# Design review of a nanobody against glutaredoxin

A phenylalanine on a loop of glutaredoxin was the most distinctive residue of the site this nanobody was designed against. Beside it ran a helix bearing a proline, a valine and several arginines.

Target sequence: MTDVEIYVKSFCPYCVRARRLLEEKRVSFVEYPVDADPAKRQEMIQRAKGRTTVPQIFIGGHHVGGCDDLHALERAGELDALLAA

Starting nanobody: QVQLVESGGGLVQPGGSLRLSCVASGFTFSSRIYTESGWFRQAPGKEREGLSRIDSGSRSYTSYSDSVKGRFTISRDNAKNTVYLQMNSLKPEDTAVYYCARLVLDVLTDGYSYYWGQGTQVTVSS

Structure prediction before any mutation:
Amino acid sequence: MTDVEIYVKSFCPYCVRARRLLEEKRVSFVEYPVDADPAKRQEMIQRAKGRTTVPQIFIGGHHVGGCDDLHALERAGELDALLAA
Amino acid sequence: QVQLVESGGGLVQPGGSLRLSCVASGFTFSSRIYTESGWFRQAPGKEREGLSRIDSGSRSYTSYSDSVKGRFTISRDNAKNTVYLQMNSLKPEDTAVYYCARLVLDVLTDGYSYYWGQGTQVTVSS
Repeated sequence: MTDVEIYVKSFCPYCVRARRLLEEKRVSFVEYPVDADPAKRQEMIQRAKGRTTVPQIFIGGHHVGGCDDLHALERAGELDALLAA
Repeated sequence: QVQLVESGGGLVQPGGSLRLSCVASGFTFSSRIYTESGWFRQAPGKEREGLSRIDSGSRSYTSYSDSVKGRFTISRDNAKNTVYLQMNSLKPEDTAVYYCARLVLDVLTDGYSYYWGQGTQVTVSS
């Protein structure tokens, strides 16, 4: 299984939308709560090349982007292959 | 109109326990509606701090801030439209007004709203 990581905040509608898409794909993923863990917030910013917004999604270590980027992959029919790689 | 009402606050000695309840009215669960409920607190002169959250998804995913992890437990009873916060091993630094909050997301339209309770005072006296 490809490693999936998502940086999230509590009460974040876009984080919810991203999480729900990943759950529909029945993949395991790790959530990092950047509002509860300042070290994870800094990690996210570095890995996302300065982006400070949530969610930020990584699949197999590769930065996919945020909620809109994840959904764009799904609309293009590319997300399943990326998750299976 | 959705309203959240907290109860269960009060005065407690250090090391004691309290159980907070948050009852929602004007809200109905459905497969179209996703919710995330949680607890926040605010001590005088400090910023509001998120403590714990629980969602309505099939996984019933919970999370906790480091300041309360291991001492507080969030749970829910959807039939009673109620979310709870069990607070154990209370310390004077837990003294604050405790608020419940709910994010309500319509999964078909992506419309969402936030609702807040008016708060309940918790005082832990040393």

Numbering is sequential along each chain and follows no antibody scheme. Initially, binder residues from CDR1, CDR3 and the framework surrounded that phenylalanine, target Phe11, while CDR3 also lay along target Pro13, Val16, Arg17 and Arg20.

All structures and binding outcomes here were computed, and none was measured. Each mutant was compared with its parent, the best design up to that point, and its changes were carried forward only where stated.

1. Val107Ile enlarged a CDR3 residue that rested against target Arg20. Put simply, the mutant was predicted to hold the target about as tightly as the parent. Isoleucine met the same arginine, and its extra carbon apparently found nothing useful to do.

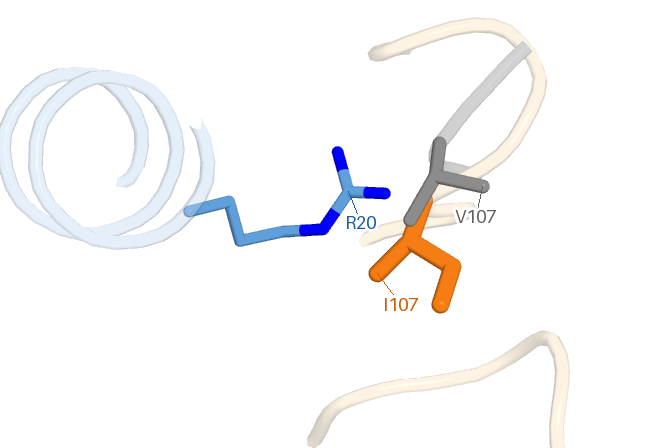
Val107Ile beside target Arg20, with the old side chain in gray, the new one in orange and the target in blue. Throughout, dashed lines are the polar contacts of just the one model drawn; a bond that most other predictions lack is treated as absent in the text.

2. Gly38Gln + Tyr61Phe changed a CDR1 glycine that grazed target Phe11 and a CDR2 tyrosine lying against target Glu31. The pair was a large loss for predicted binding. No reliable complex emerged. Glutamine may have crowded Phe11, or the tyrosine hydroxyl may have mattered, but neither change was tested alone.

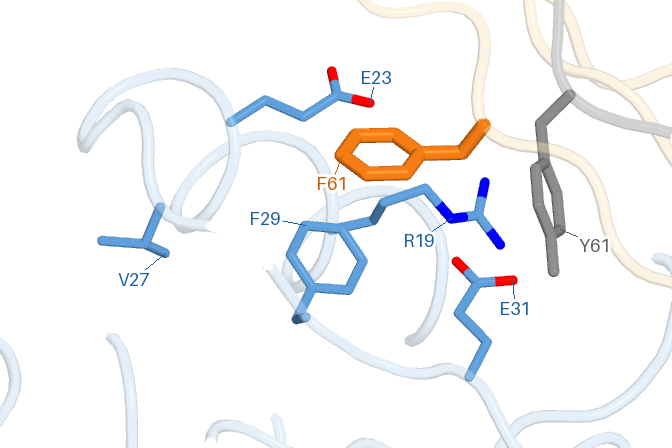
Tyr61Phe with target Arg19, Glu23 and Glu31.

3. Leu103Val shortened a CDR3 side chain in contact with target Phe11 and Pro13. If this change were made, binding would be expected to suffer severely. The nanobody could not be placed with confidence. Valine is shorter and branches next to the backbone, so it probably fitted poorly against the two rings.

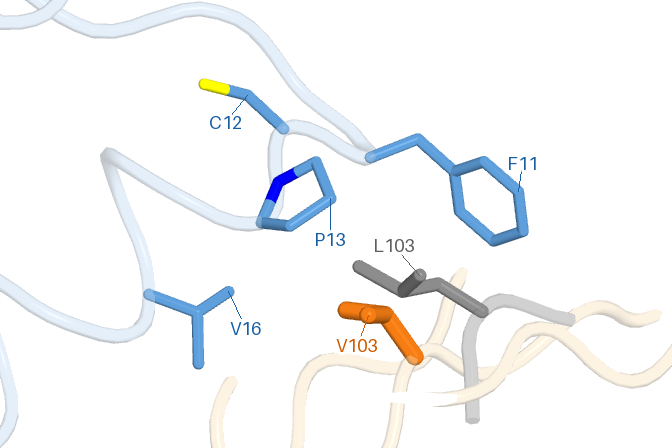
Leu103Val with target Phe11, Cys12, Pro13 and Val16.

4. Arg53Ser + Gly57Ser altered CDR2, where the arginine touched target Ser10 and sat near target Arg19, and the glycine made no lasting contact. The mutant was predicted to stick more tightly and became the parent. Ser53 met target Phe11, binder Glu36 reached Ser10, and binder Tyr61 hydrogen-bonded to target Glu23, although some packing was lost elsewhere. Relief of repulsion between the arginines was a plausible cause, but a contribution from Ser57 could not be excluded.

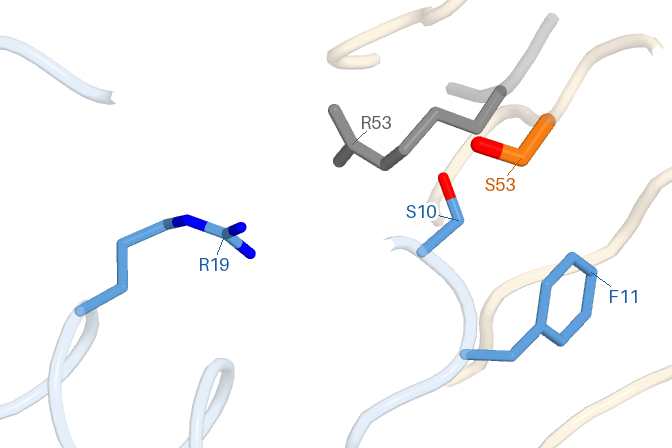
Arg53Ser with target Ser10, Phe11 and Arg19.

5. Asp110Gly removed a CDR3 side chain that lay against target Arg17 and formed a salt bridge with it. The change was a loss for modelled binding. Glycine only brushed the arginine, and the contacts of binder Ser53 with target Phe11 and binder Tyr61 with target Glu23 disappeared. Giving up both charge pairing and packing probably accounted for the cost.

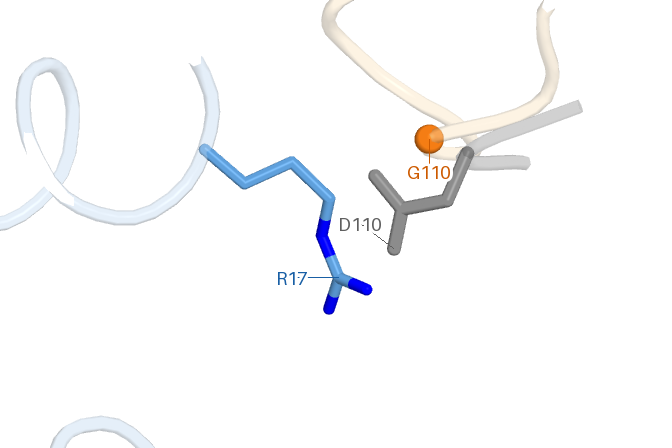
Asp110Gly beside target Arg17.

6. Asp110Trp replaced the same aspartate, the partner of target Arg17, with a large aromatic residue. With this change, binding would be expected to improve, and it was carried forward. Trp110 lay against both target Arg17 and Arg20, and binder Leu105 gained contact with target Pro13. An indole offers arginines a broad, electron-rich face, which seemingly outweighed the lost salt bridge.

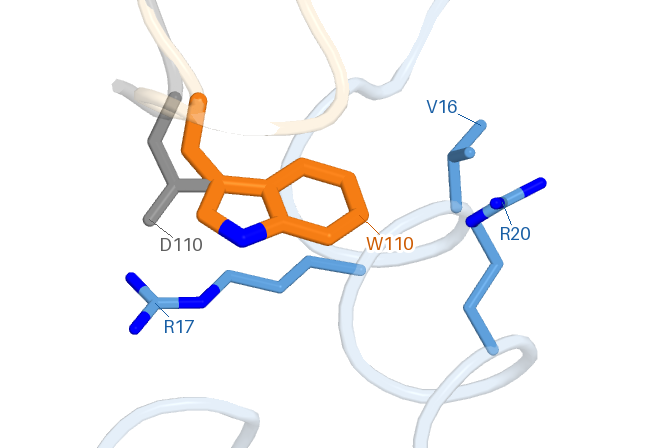
Asp110Trp with target Val16, Arg17 and Arg20.

7. Tyr34Ile + Tyr114Met replaced two tyrosines. Tyr34 in CDR1 touched target Val16, while Tyr114 in CDR3 contacted target Phe11 and Pro13 and hydrogen-bonded to the Phe11 backbone. In short, the predicted grip weakened. Ile34 kept Val16 and added target Arg20, whereas Met114 retained only the packing against Phe11. The losses at position 114 were the likelier cause, though the pairing left that uncertain.

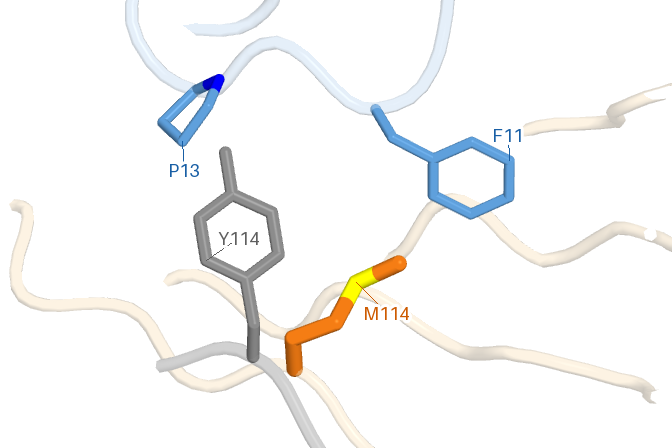
Tyr114Met with target Phe11 and Pro13.

8. Tyr34Leu + Trp110Asp changed the tyrosine on target Val16 and the tryptophan spanning target Arg17 and Arg20. Together they were a loss for computed binding. Leu34 touched Val16 and Arg20, and Asp110 recovered its salt bridge to Arg17. Despite new polar contacts elsewhere, binder Leu105 left target Pro13 and binder Val107 left Arg20. Undoing the earlier tryptophan gain could have explained the result without any harm from Leu34.

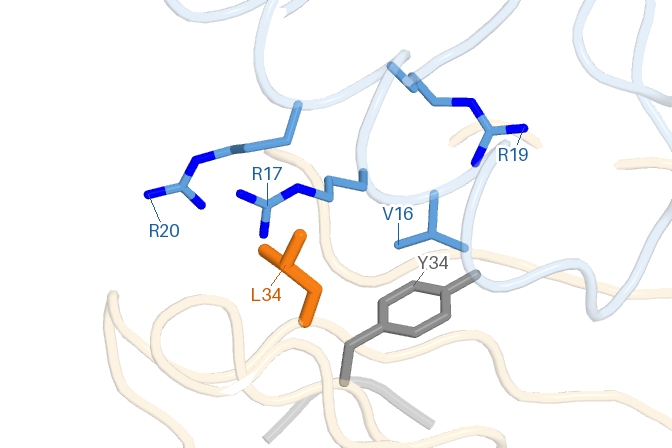
Tyr34Leu with target Val16, Arg17, Arg19 and Arg20.

9. Leu103Ile + Tyr112Phe altered the CDR3 leucine on target Phe11 and Pro13 and a tyrosine that also met Pro13. Were both changes made, binding would be expected to fall sharply. Modelling gave no trustworthy arrangement of the complex. Isoleucine branches next to the backbone as valine does, which cast suspicion on position 103 without clearing Phe112.

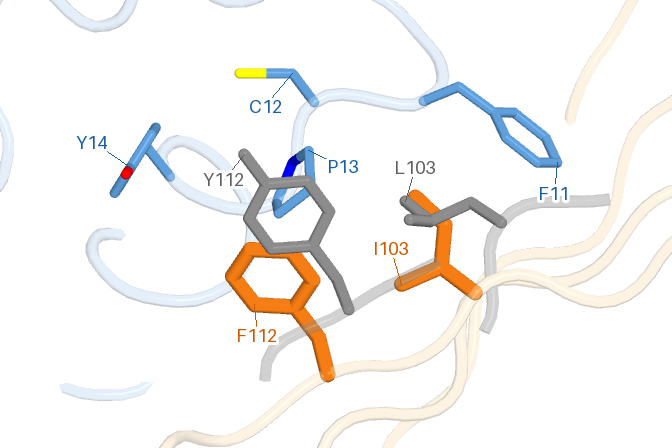
Leu103Ile + Tyr112Phe with target Phe11, Cys12, Pro13 and Tyr14.

10. Trp110Ser put a small polar residue in place of the ring covering target Arg17 and Arg20. Put simply, the mutant was predicted to stick far less tightly. Serine reached only Arg17, and binder Leu105 lost target Pro13. Like glycine, serine offered neither a broad surface nor a negative charge, which probably made it a poor partner for the arginines.

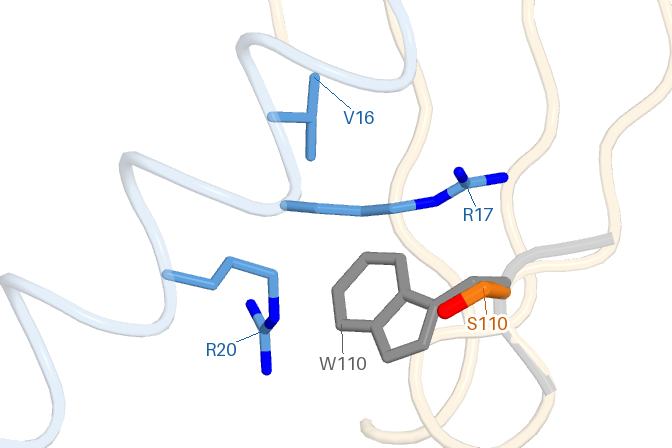
Trp110Ser with target Val16, Arg17 and Arg20.

11. Val107Glu introduced an acid where valine leaned on target Arg20. It was a gain for predicted binding, and the mutant became the parent. Glutamate preserved the packing and added a salt bridge to Arg20. Since isoleucine had made little difference here, the benefit likely came from charge rather than bulk.

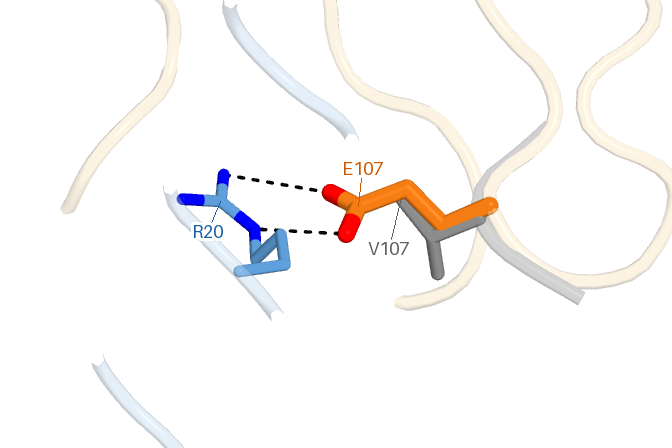
Val107Glu beside target Arg20.

12. Leu105Val trimmed a CDR3 residue lying across target Pro13 and Val16. If this change were made, binding would be expected to stay much the same. Val105 kept only Pro13, but binder Trp110 picked up Val16, perhaps making up for the shorter side chain.

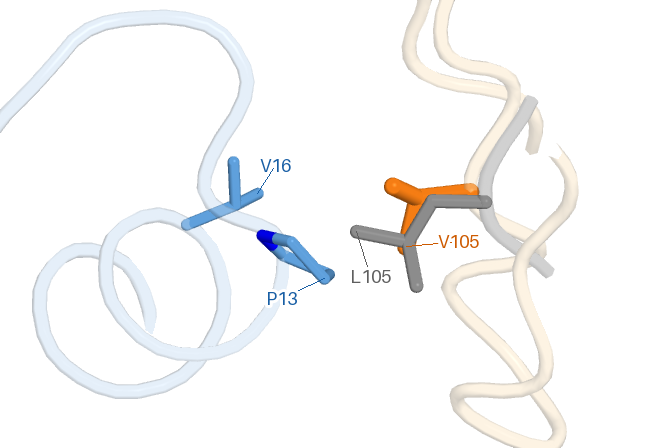
Leu105Val with target Pro13 and Val16.

13. Leu103Ile + Glu107Asp reshaped the leucine on target Phe11 and Pro13 and shortened the acid paired with target Arg20. The predicted hold on the target was far weaker. No dependable structure was available to inspect. Aspartate may have contributed, but every mutant with valine or isoleucine at position 103 had fared similarly, suggesting a shared problem of shape.

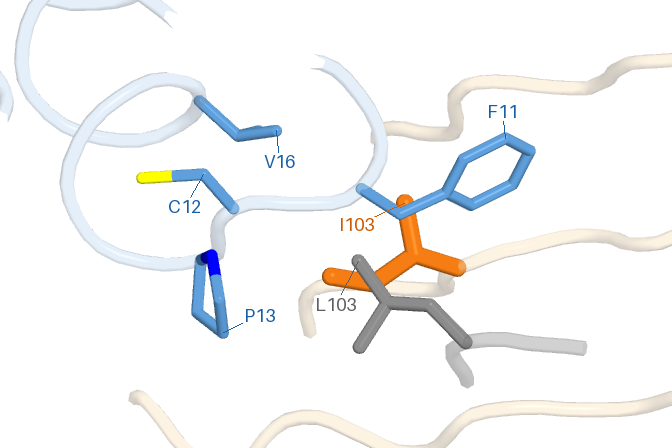
Leu103Ile with target Phe11, Cys12, Pro13 and Val16.

14. Trp110Tyr substituted a smaller aromatic residue for the one against target Arg17 and Arg20. This was a loss for modelled binding. Tyrosine kept Arg17 but not Arg20, while binder Tyr114 picked up target Pro13. An aromatic ring alone was apparently not enough, and spanning both arginines seemed to need the larger indole.

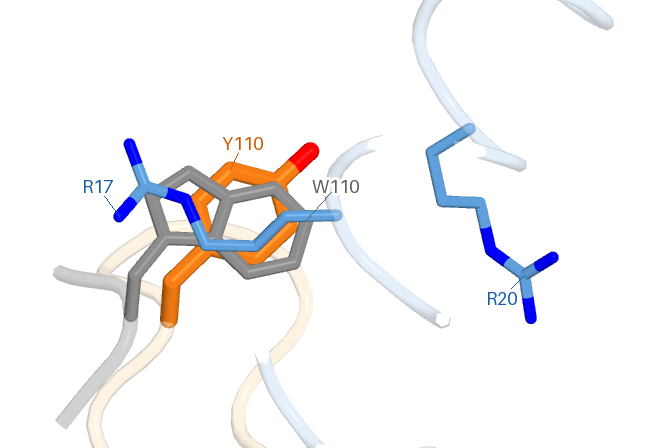
Trp110Tyr with target Arg17 and Arg20.

15. Leu103Met placed an unbranched side chain where leucine met target Phe11 and Pro13. With this change, predicted binding was essentially untouched. Methionine kept both contacts and also reached target Cys12, for no net benefit. Its length and flexibility probably let it fill the space much as leucine did.

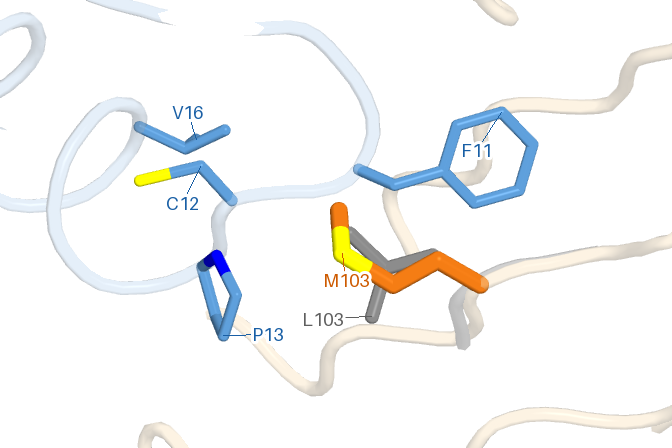
Leu103Met with target Phe11, Cys12, Pro13 and Val16.

16. Tyr114Ala removed a side chain that, in this parent, pressed against target Phe11 and hydrogen-bonded to its backbone. In plain terms, the nanobody was predicted to bind much more loosely. Alanine made no persistent contact, and binder Ser53 also lost Phe11, though binder Ala101 gained it. Losing the ring and the hydrogen bond together likely left the target loop poorly held.

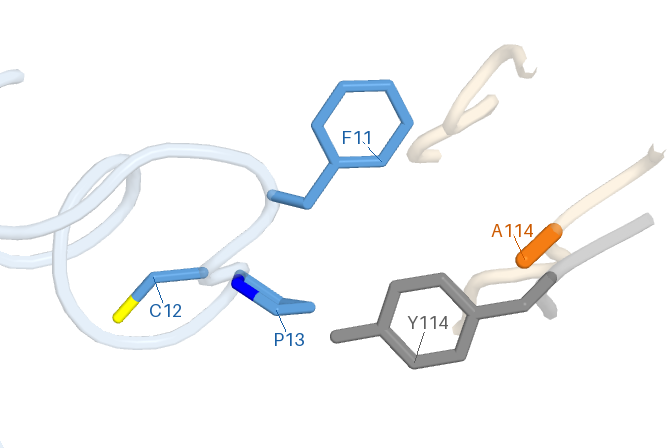
Tyr114Ala with target Phe11, Cys12 and Pro13.

17. Tyr114Leu exchanged the same tyrosine on target Phe11 for an aliphatic residue. It was a loss for predicted binding, though a smaller one than with alanine. Leucine still touched Phe11 but could not hydrogen-bond to its backbone. The comparison suggested that hydrophobic bulk supplied part of the tyrosine's value, and its hydroxyl or aromatic shape the rest.

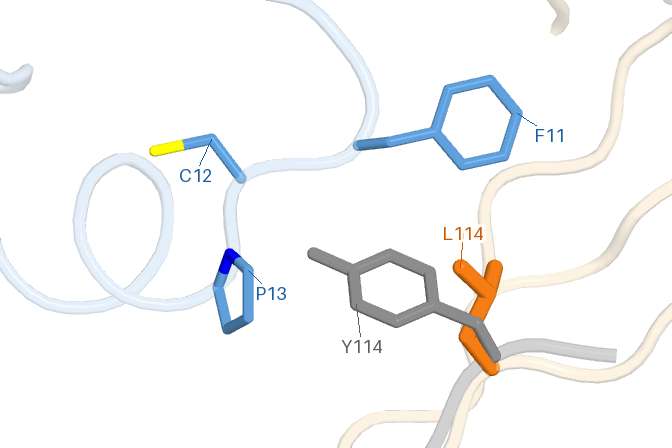
Tyr114Leu with target Phe11, Cys12 and Pro13.

18. Glu36Trp + Leu105Gln changed a CDR1 glutamate that touched target Ser10 and Phe11 and hydrogen-bonded to the Phe11 backbone, along with the leucine on target Pro13 and Val16. If both were made, binding would be expected to be badly compromised. The nanobody shifted, with Trp36 settling on Phe11, Pro13 and Val16 and Gln105 merely skimming target Arg17, Arg20 and His71. Binder Leu103 lost Phe11, and binder Tyr112 lost Pro13. The bulky ring may have displaced CDR3, or glutamine may have suited the hydrophobic patch poorly.

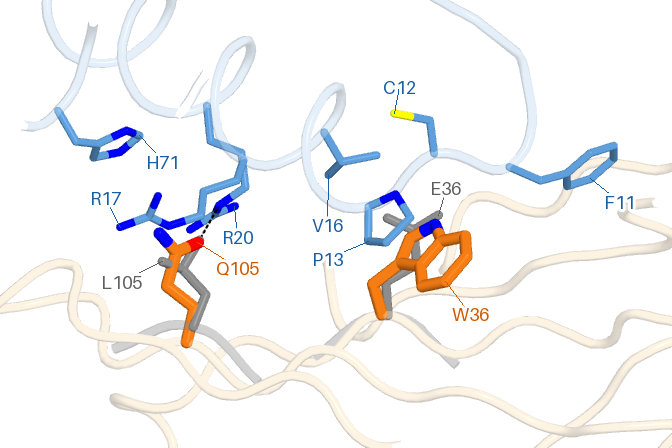
Glu36Trp + Leu105Gln, with the old binder laid onto the new pose, near target Phe11, Pro13, Val16, Arg17, Arg20 and His71.

The best design carried Arg53Ser + Gly57Ser + Val107Glu + Asp110Trp. It was predicted to bind far better than the starting nanobody, and its interface was modelled with confidence.

Final nanobody: QVQLVESGGGLVQPGGSLRLSCVASGFTFSSRIYTESGWFRQAPGKEREGLSSIDSSSRSYTSYSDSVKGRFTISRDNAKNTVYLQMNSLKPEDTAVYYCARLVLDELTWGYSYYWGQGTQVTVSS

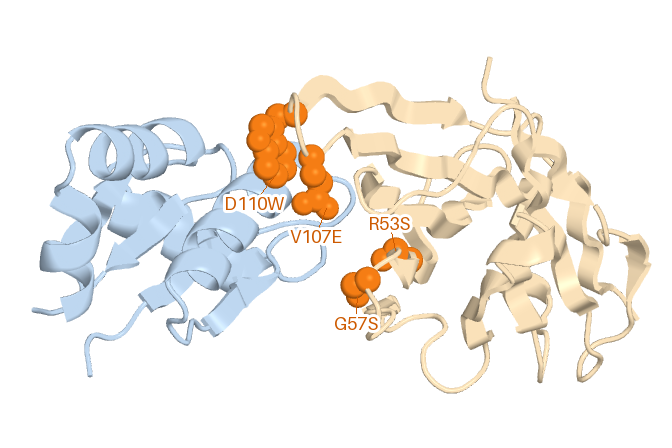
The whole final complex, with the target in pale blue, the binder in pale orange and side chains that differ from the start as orange spheres.

Around target Phe11 and Pro13, the predictions favored close hydrophobic packing backed by hydrogen bonds to the Phe11 backbone. On the binder, that meant leucine or methionine at 103, tyrosine at 114, and leucine or valine at 105. Binder Glu36, Phe40 and Tyr112 also lined this patch, with Tyr34 nearby on target Val16, but none was changed on its own.

Along the target's arginines, the predictions favored tryptophan at binder position 110 to span Arg17 and Arg20, and glutamate at 107 to pair with Arg20. They also favored serines at 53 and 57, tested only together, which removed a positive charge near target Arg19. They argued against valine and probably isoleucine at 103, smaller side chains at 110 or 114, and the combination of a bulky residue at 36 with a polar one at 105.